A methionine on a helix of the target, a DUF3887 domain-containing protein from Acinetobacter, offers a flexible, greasy side chain beside the edge of a β-sheet. A 66-residue minibinder built from β-strands is modelled against this helix and sheet. Every structure and outcome here is computed, and none comes from a measurement.

Target sequence: MKKLYKISLISSAFILGACDQVKNFSDQKKQELVAKLEQKMNEKMRELTEQEEQNAEALYIAIRDKDVATIEKLLEPQAYQEMQDDETALLELSSYIPYYDPLLKKERISFGNQYYVGEGHFVIATYLYDYGKSQNRYTVTFRADQTQKNIAGINIHRTFYSSQMKFN

Starting binder: FKIFLSRFNFKDLDENGKEKIVITDFIIITEEDEDGLVTITIVIKITDEDGNVIITIIIITFYKPQ

Co-folded model of the target and the binder:
Amino acid sequence: MKKLYKISLISSAFILGACDQVKNFSDQKKQELVAKLEQKMNEKMRELTEQEEQNAEALYIAIRDKDVATIEKLLEPQAYQEMQDDETALLELSSYIPYYDPLLKKERISFGNQYYVGEGHFVIATYLYDYGKSQNRYTVTFRADQTQKNIAGINIHRTFYSSQMKFN
Amino acid sequence: FKIFLSRFNFKDLDENGKEKIVITDFIIITEEDEDGLVTITIVIKITDEDGNVIITIIIITFYKPQ
């Protein structure tokens, strides 16, 4: 028998033809599990330290400047090795960061925690760097159980505004 | 079974351009029964600053590849 793959929505539990009693029992059990897991999330949630916030900023500047020594100090060894193994990685990331355009605004626009068995606990922040004609969404992933050399990855997504049309 | 938990606070804009915080909880539960049937339950809970909540639950079922 080949692989069988199904997708269904629980709020509609629906399509499965369950009676109201069976549906209500399944929904209640899942709601109880979700509530317990939300409680566990509340217990595990951690904020970035001030130093980690500063390290995220320092890494952004170091990437712009191609400052490999600073990048090595901030990345975890595996992430640094991956950057070194790809000759174009730093150049590509650096090209997204304007050197001469003045920064108009920087803010942290999202922040969260991720936890899963076998891979551990991560803290993830996204910063918006606004340069007027363009903006960068800079996402930084930290290993939560360490406070030094604990940046496991970053991503930069650059967006340009149209000069003829602006939306807020 | 395996569990993935995440919570994110997003800054969003309301209809007047004013900032508001939206909290998104994301829970993934993966279960496998004795026959190799895998069930993935994905719960997405979105809470706005006013306390309005939207919950979406997605269930994906398949047999493990041989």

Each round makes one mutation in the parent, the best binder so far.

## Round 1: I58E

I58, on the binder's fourth strand, rests against target L9. With glutamate there, the design is predicted to bind more weakly, and no reliable complex emerges. A charged group is probably a poor partner for leucine.

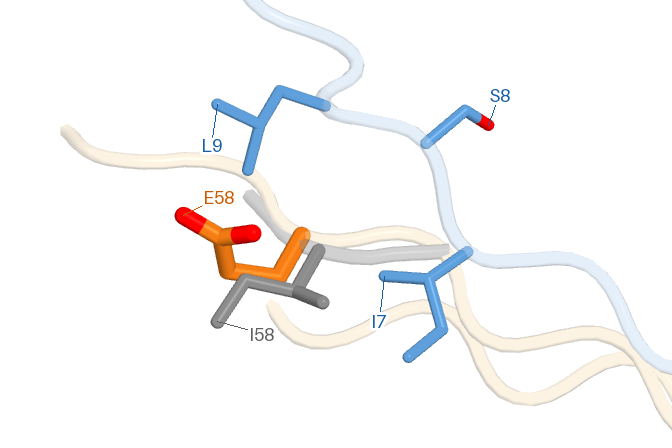
I58E on the parent's pose, with the old side chain gray, the new one orange, and target I7, S8 and L9 blue. These views use one predicted model apiece and draw its polar contacts as dashes; a bond that most other predictions lack is treated as absent in the text.

## Round 2: F8N

On the binder's first strand, F8 lies across target F111, G112, Q114 and I124. Predicted affinity decreases when it becomes asparagine. The variant has no well-defined placement, perhaps because a small amide cannot cover the patch of sheet that the ring does.

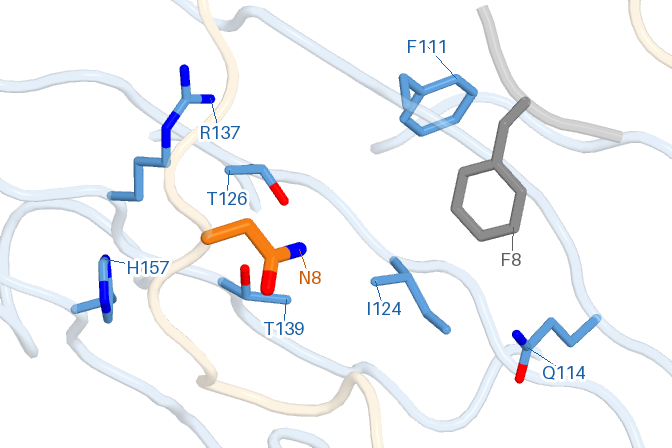
F8N laid onto the parent's pose, with target residues including F111, Q114 and I124.

## Round 3: K45E

This mutation reverses the charge of binder K45, a third-strand residue that forms a salt bridge with target E38. The variant is predicted to bind far worse, and its position is uncertain. An attraction has likely become a repulsion between carboxylates.

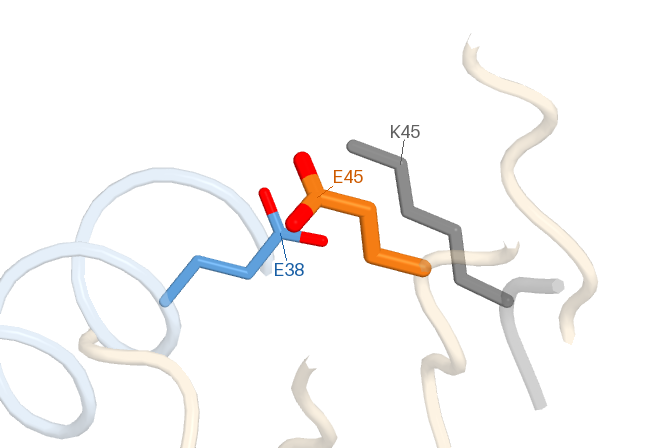
K45E on the parent's pose, beside target E38.

## Round 4: R7Q

Binder R7 leans on target M41, hydrogen-bonds to N42 and pairs its backbone with that of N113. Glutamine brings a large decrease in predicted affinity, leaving no dependable model of the complex. It can still form hydrogen bonds, but may be too short to run along the methionine and reach the asparagine.

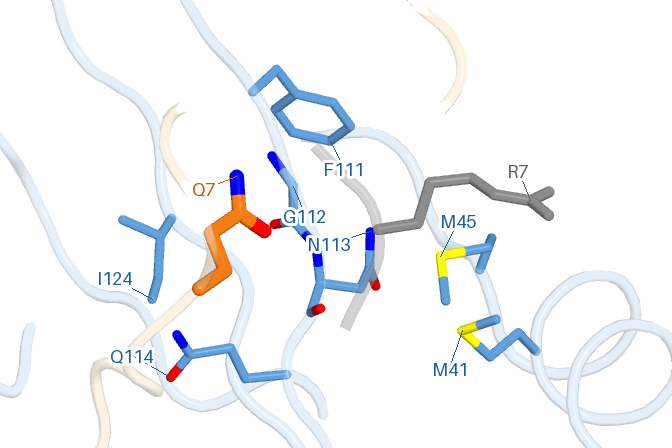
R7Q on the parent's pose, with target residues including M41, M45 and N113.

## Round 5: S6L

Leucine replaces binder S6, which only grazes target M41, N113 and Q114. The design is predicted to bind much more weakly and finds no convincing fit. Light contact need not mean spare room, and the bulkier side chain may crowd the paired strands.

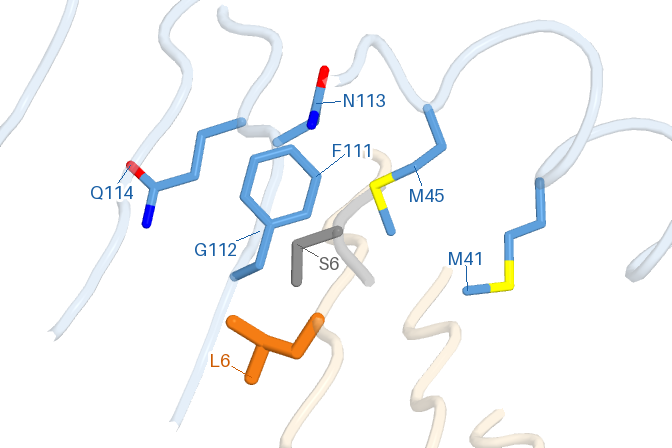
S6L with nearby target residues, including M41, N113 and Q114.

## Round 6: D12V

D12, on the binder's first strand, has no lasting contact with the target. With valine, the design is predicted to bind more tightly and becomes the parent.

V12 makes no steady contact either, but the binder shifts and its N9 gains a hydrogen bond to the backbone of target F111. The benefit may be indirect: valine favors β-strands more than aspartate does, and could steady this one.

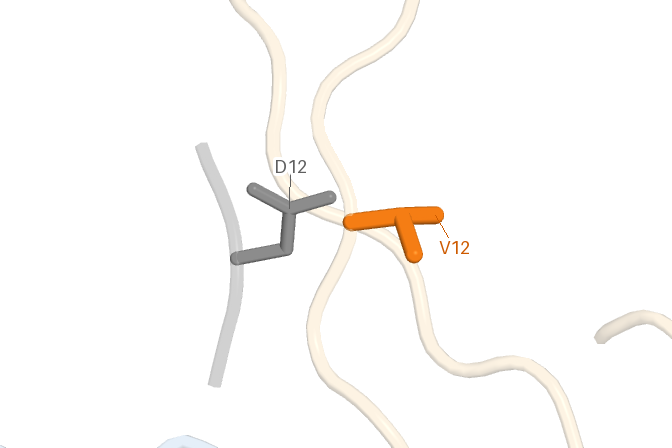
D12V, with no target residue near enough to draw.

## Round 7: I3L

In the new parent, binder I3 touches target L37 and V117 and shares a backbone hydrogen bond with the latter. Swapping in its isomer, leucine, sharply decreases predicted affinity. No trustworthy placement remains, suggesting that isoleucine's shape or strand preference matters beyond its hydrophobicity.

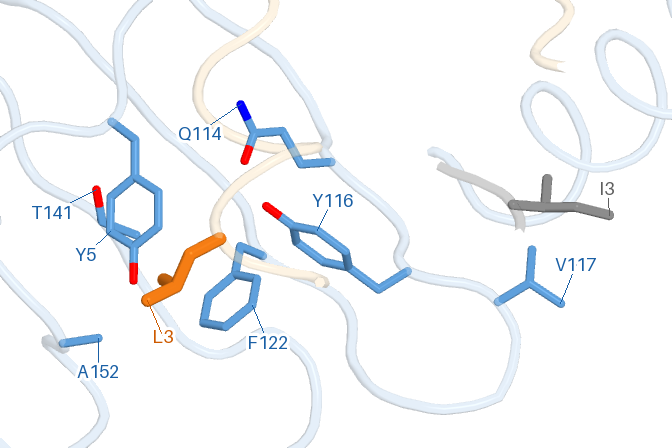
I3L on the parent's pose, with target residues including Q114, Y116 and V117.

## Round 8: F8K

Binder F8, still covering target F111, G112, Q114 and I124, now becomes lysine. This variant is predicted to bind much worse and cannot be placed with confidence. As with asparagine, the likely cost is trading a broad nonpolar face for a polar group.

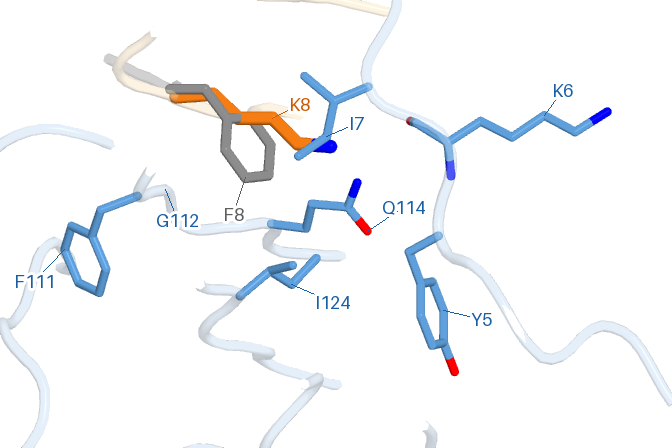
F8K on the parent's pose, with target residues including F111, G112, Q114 and I124.

## Round 9: I29K

From the binder's second strand, I29 meets L33 and L37 on the target helix. Predicted affinity decreases steeply with lysine, and the binding arrangement is unresolved. Those leucines probably offer nothing to offset the cost of burying a charge.

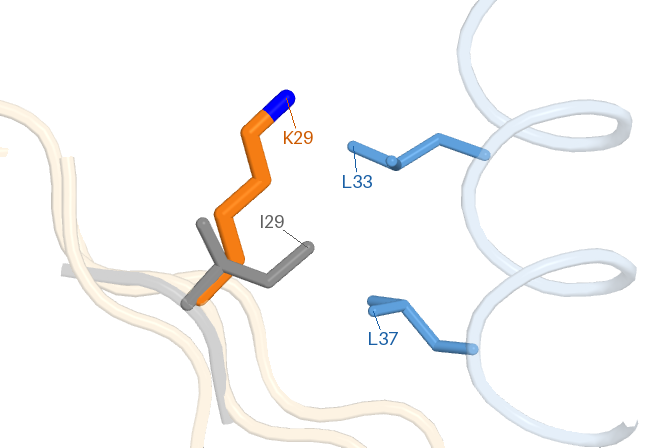
I29K on the parent's pose, with target L33 and L37.

## Round 10: I29V

Valine trims a single carbon from the same binder isoleucine, which spans target L33 and L37. The design is predicted to bind far more weakly.

In a shifted pose, V29 touches target L37 and V117 but no longer L33. Binder I3 also loses target L37, and binder V43 loses target V34. Together with the lysine result, this suggests that the position needs both nonpolar character and enough reach.

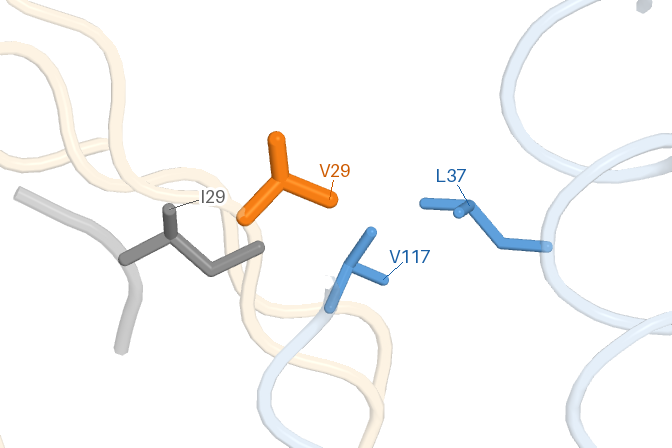
I29V near target L37 and V117, with the parent laid onto the variant's pose.

## Round 11: R7I

Binder R7 now lies along target M41 and M45, keeping its hydrogen bonds to N42 and the N113 backbone. With isoleucine, predicted affinity decreases greatly.

The binder adopts a different pose, in which I7 has no persistent partner. Both isoleucine and glutamine lack arginine's combination of length and a charged tip, which may be what this spot requires.

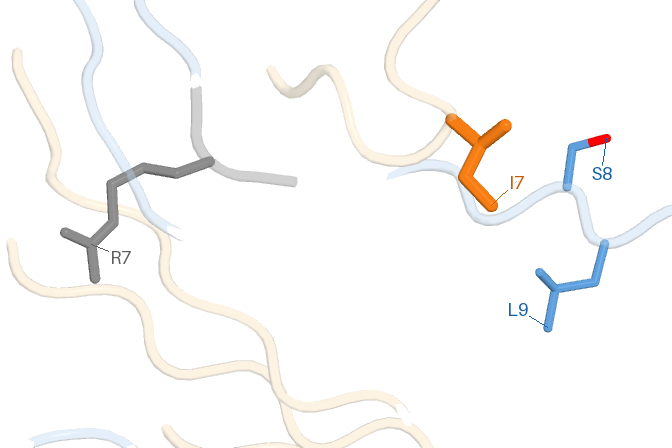
R7I with target S8 and L9, the parent overlaid on the variant's pose.

## Round 12: I3R

Arginine takes the place of binder I3, next to target L37 and V117. The result is predicted to bind far worse, with no clear docking position. A long, charged side chain seems ill suited here and, like leucine, lacks isoleucine's branch next to the backbone.

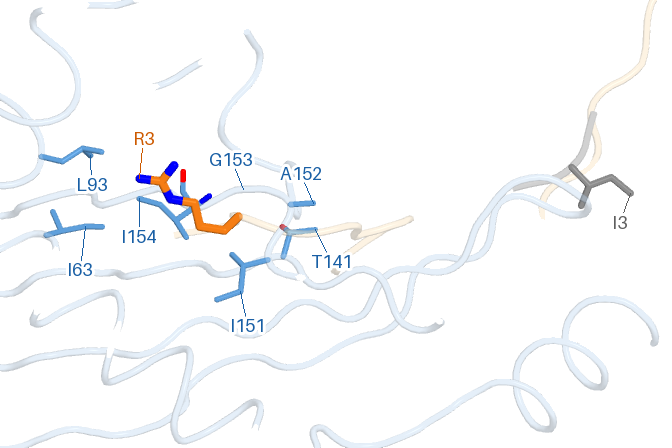
I3R on the parent's pose, with target residues including T141, I151 and A152.

## Round 13: I27N

I27, on the binder's second strand, presses against target L37 and E38. The asparagine variant is predicted to bind much more weakly and yields no credible complex. The amide probably disrupts the nonpolar surface that the binder presents to the helix.

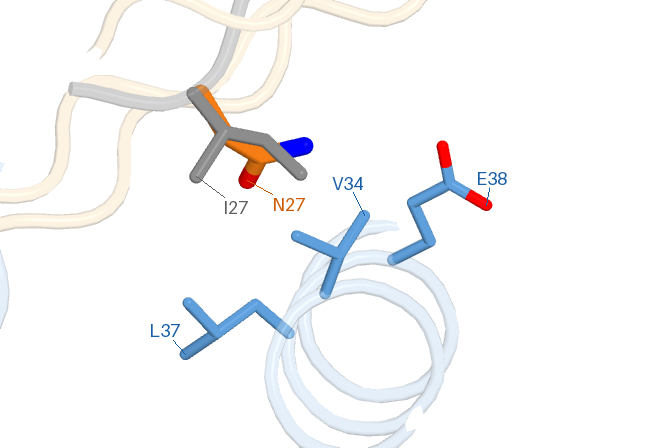
I27N on the parent's pose, with target V34, L37 and E38.

## Round 14: F10T

The ring of binder F10 sits against target S110. Predicted affinity increases with threonine, and F10T joins D12V in the parent.

T10 hydrogen-bonds to S110, and a small hydroxyl-bearing residue plausibly suits that serine better than a ring does. As the pose shifts, binder S6 gains a hydrogen bond to the backbone of target N113, and binder I59 meets target F25. Binder D25 moves away from the like charge of target E38, while binder N9 loses the bond gained in round 6. These changes may also contribute.

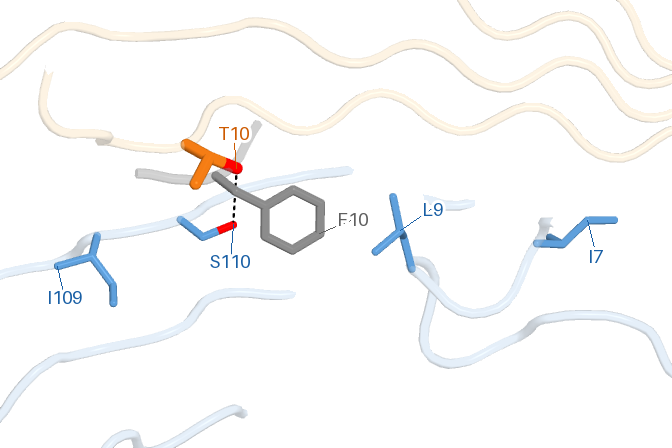
F10T with target I7, L9, I109 and S110.

## Round 15: F62H

F62, on the binder's fourth strand, just brushes target L16. Histidine leaves predicted affinity about the same, so the parent keeps phenylalanine.

H62 has no stable contact. The pose shifts, dropping the hydrogen bond from binder S6 to target N113 and a contact between binder I57 and target F25. Position 62 appears to contribute little.

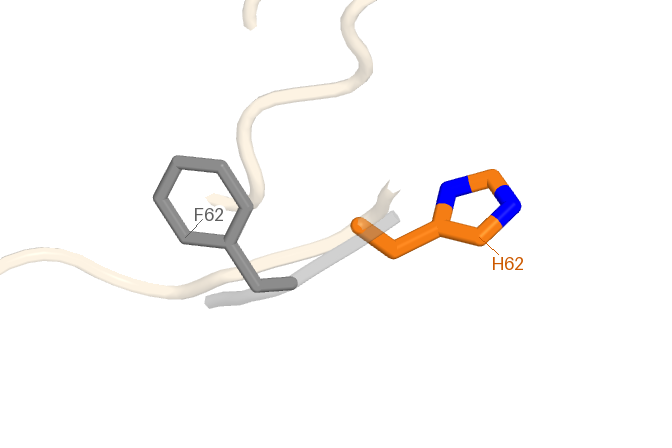
F62H with the parent laid onto the variant's pose and no target residue within drawing range.

## Round 16: F1M

Binder F1, in the N-terminal loop, touches target L33. With methionine, the design is predicted to bind better, and the mutation is kept.

M1 touches the same leucine in a shifted pose. A flexible side chain may fit more comfortably, but the contacts alone do not explain the gain.

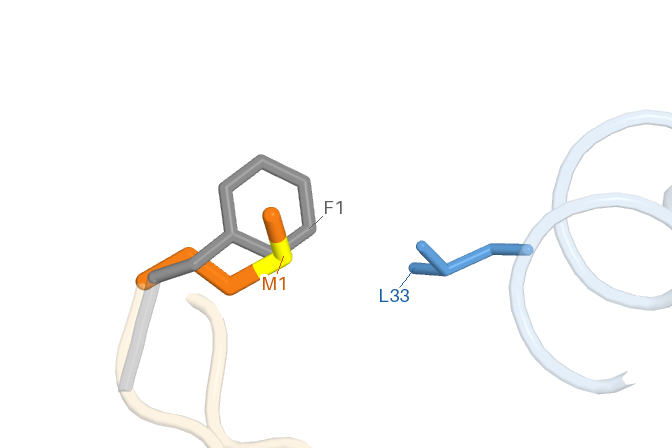
F1M beside target L33.

## What the predictions favor

The best design carries F1M, F10T and D12V. It is predicted to bind far more tightly than the starting binder, with a confidently modelled interface.

Its sequence: MKIFLSRFNTKVLDENGKEKIVITDFIIITEEDEDGLVTITIVIKITDEDGNVIITIIIITFYKPQ

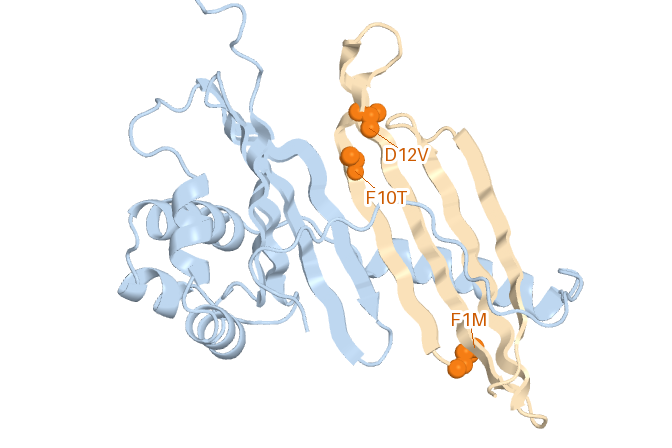
The final complex, with the target pale blue, the binder pale orange, and the side chains from F1M, F10T and D12V as orange spheres.

The predictions favor a binder that extends the target's sheet. Binder residues 3, 5, 7, 9 and 11 form backbone hydrogen bonds with target V117, Y115, N113, F111 and I109, respectively. Along this binder strand, the preferred choices are isoleucine at 3, a small serine at 6, arginine at 7 reaching target M41 and N42, and an aromatic ring at 8. Threonine at 10 complements target S110, while valine at 12 seems to help indirectly.

Against the target helix, the models favor a closely fitted nonpolar surface. Binder M1, I3, L5, I27, I29 and V43 together cover target L33, V34, L37 and M41. Beside them, binder K45 supplies a positive charge for target E38. Binder K11 and E31 form further salt bridges with target E107 and K30, though no round tests them.

The predictions argue against putting polar or charged groups into the hydrophobic contacts, adding bulk at binder position 6, shortening binder R7, or facing target E38 with another acid. Even conservative swaps at binder I3 and I29 greatly decrease predicted affinity, so this site appears to need the shape of a side chain matched as closely as its chemistry.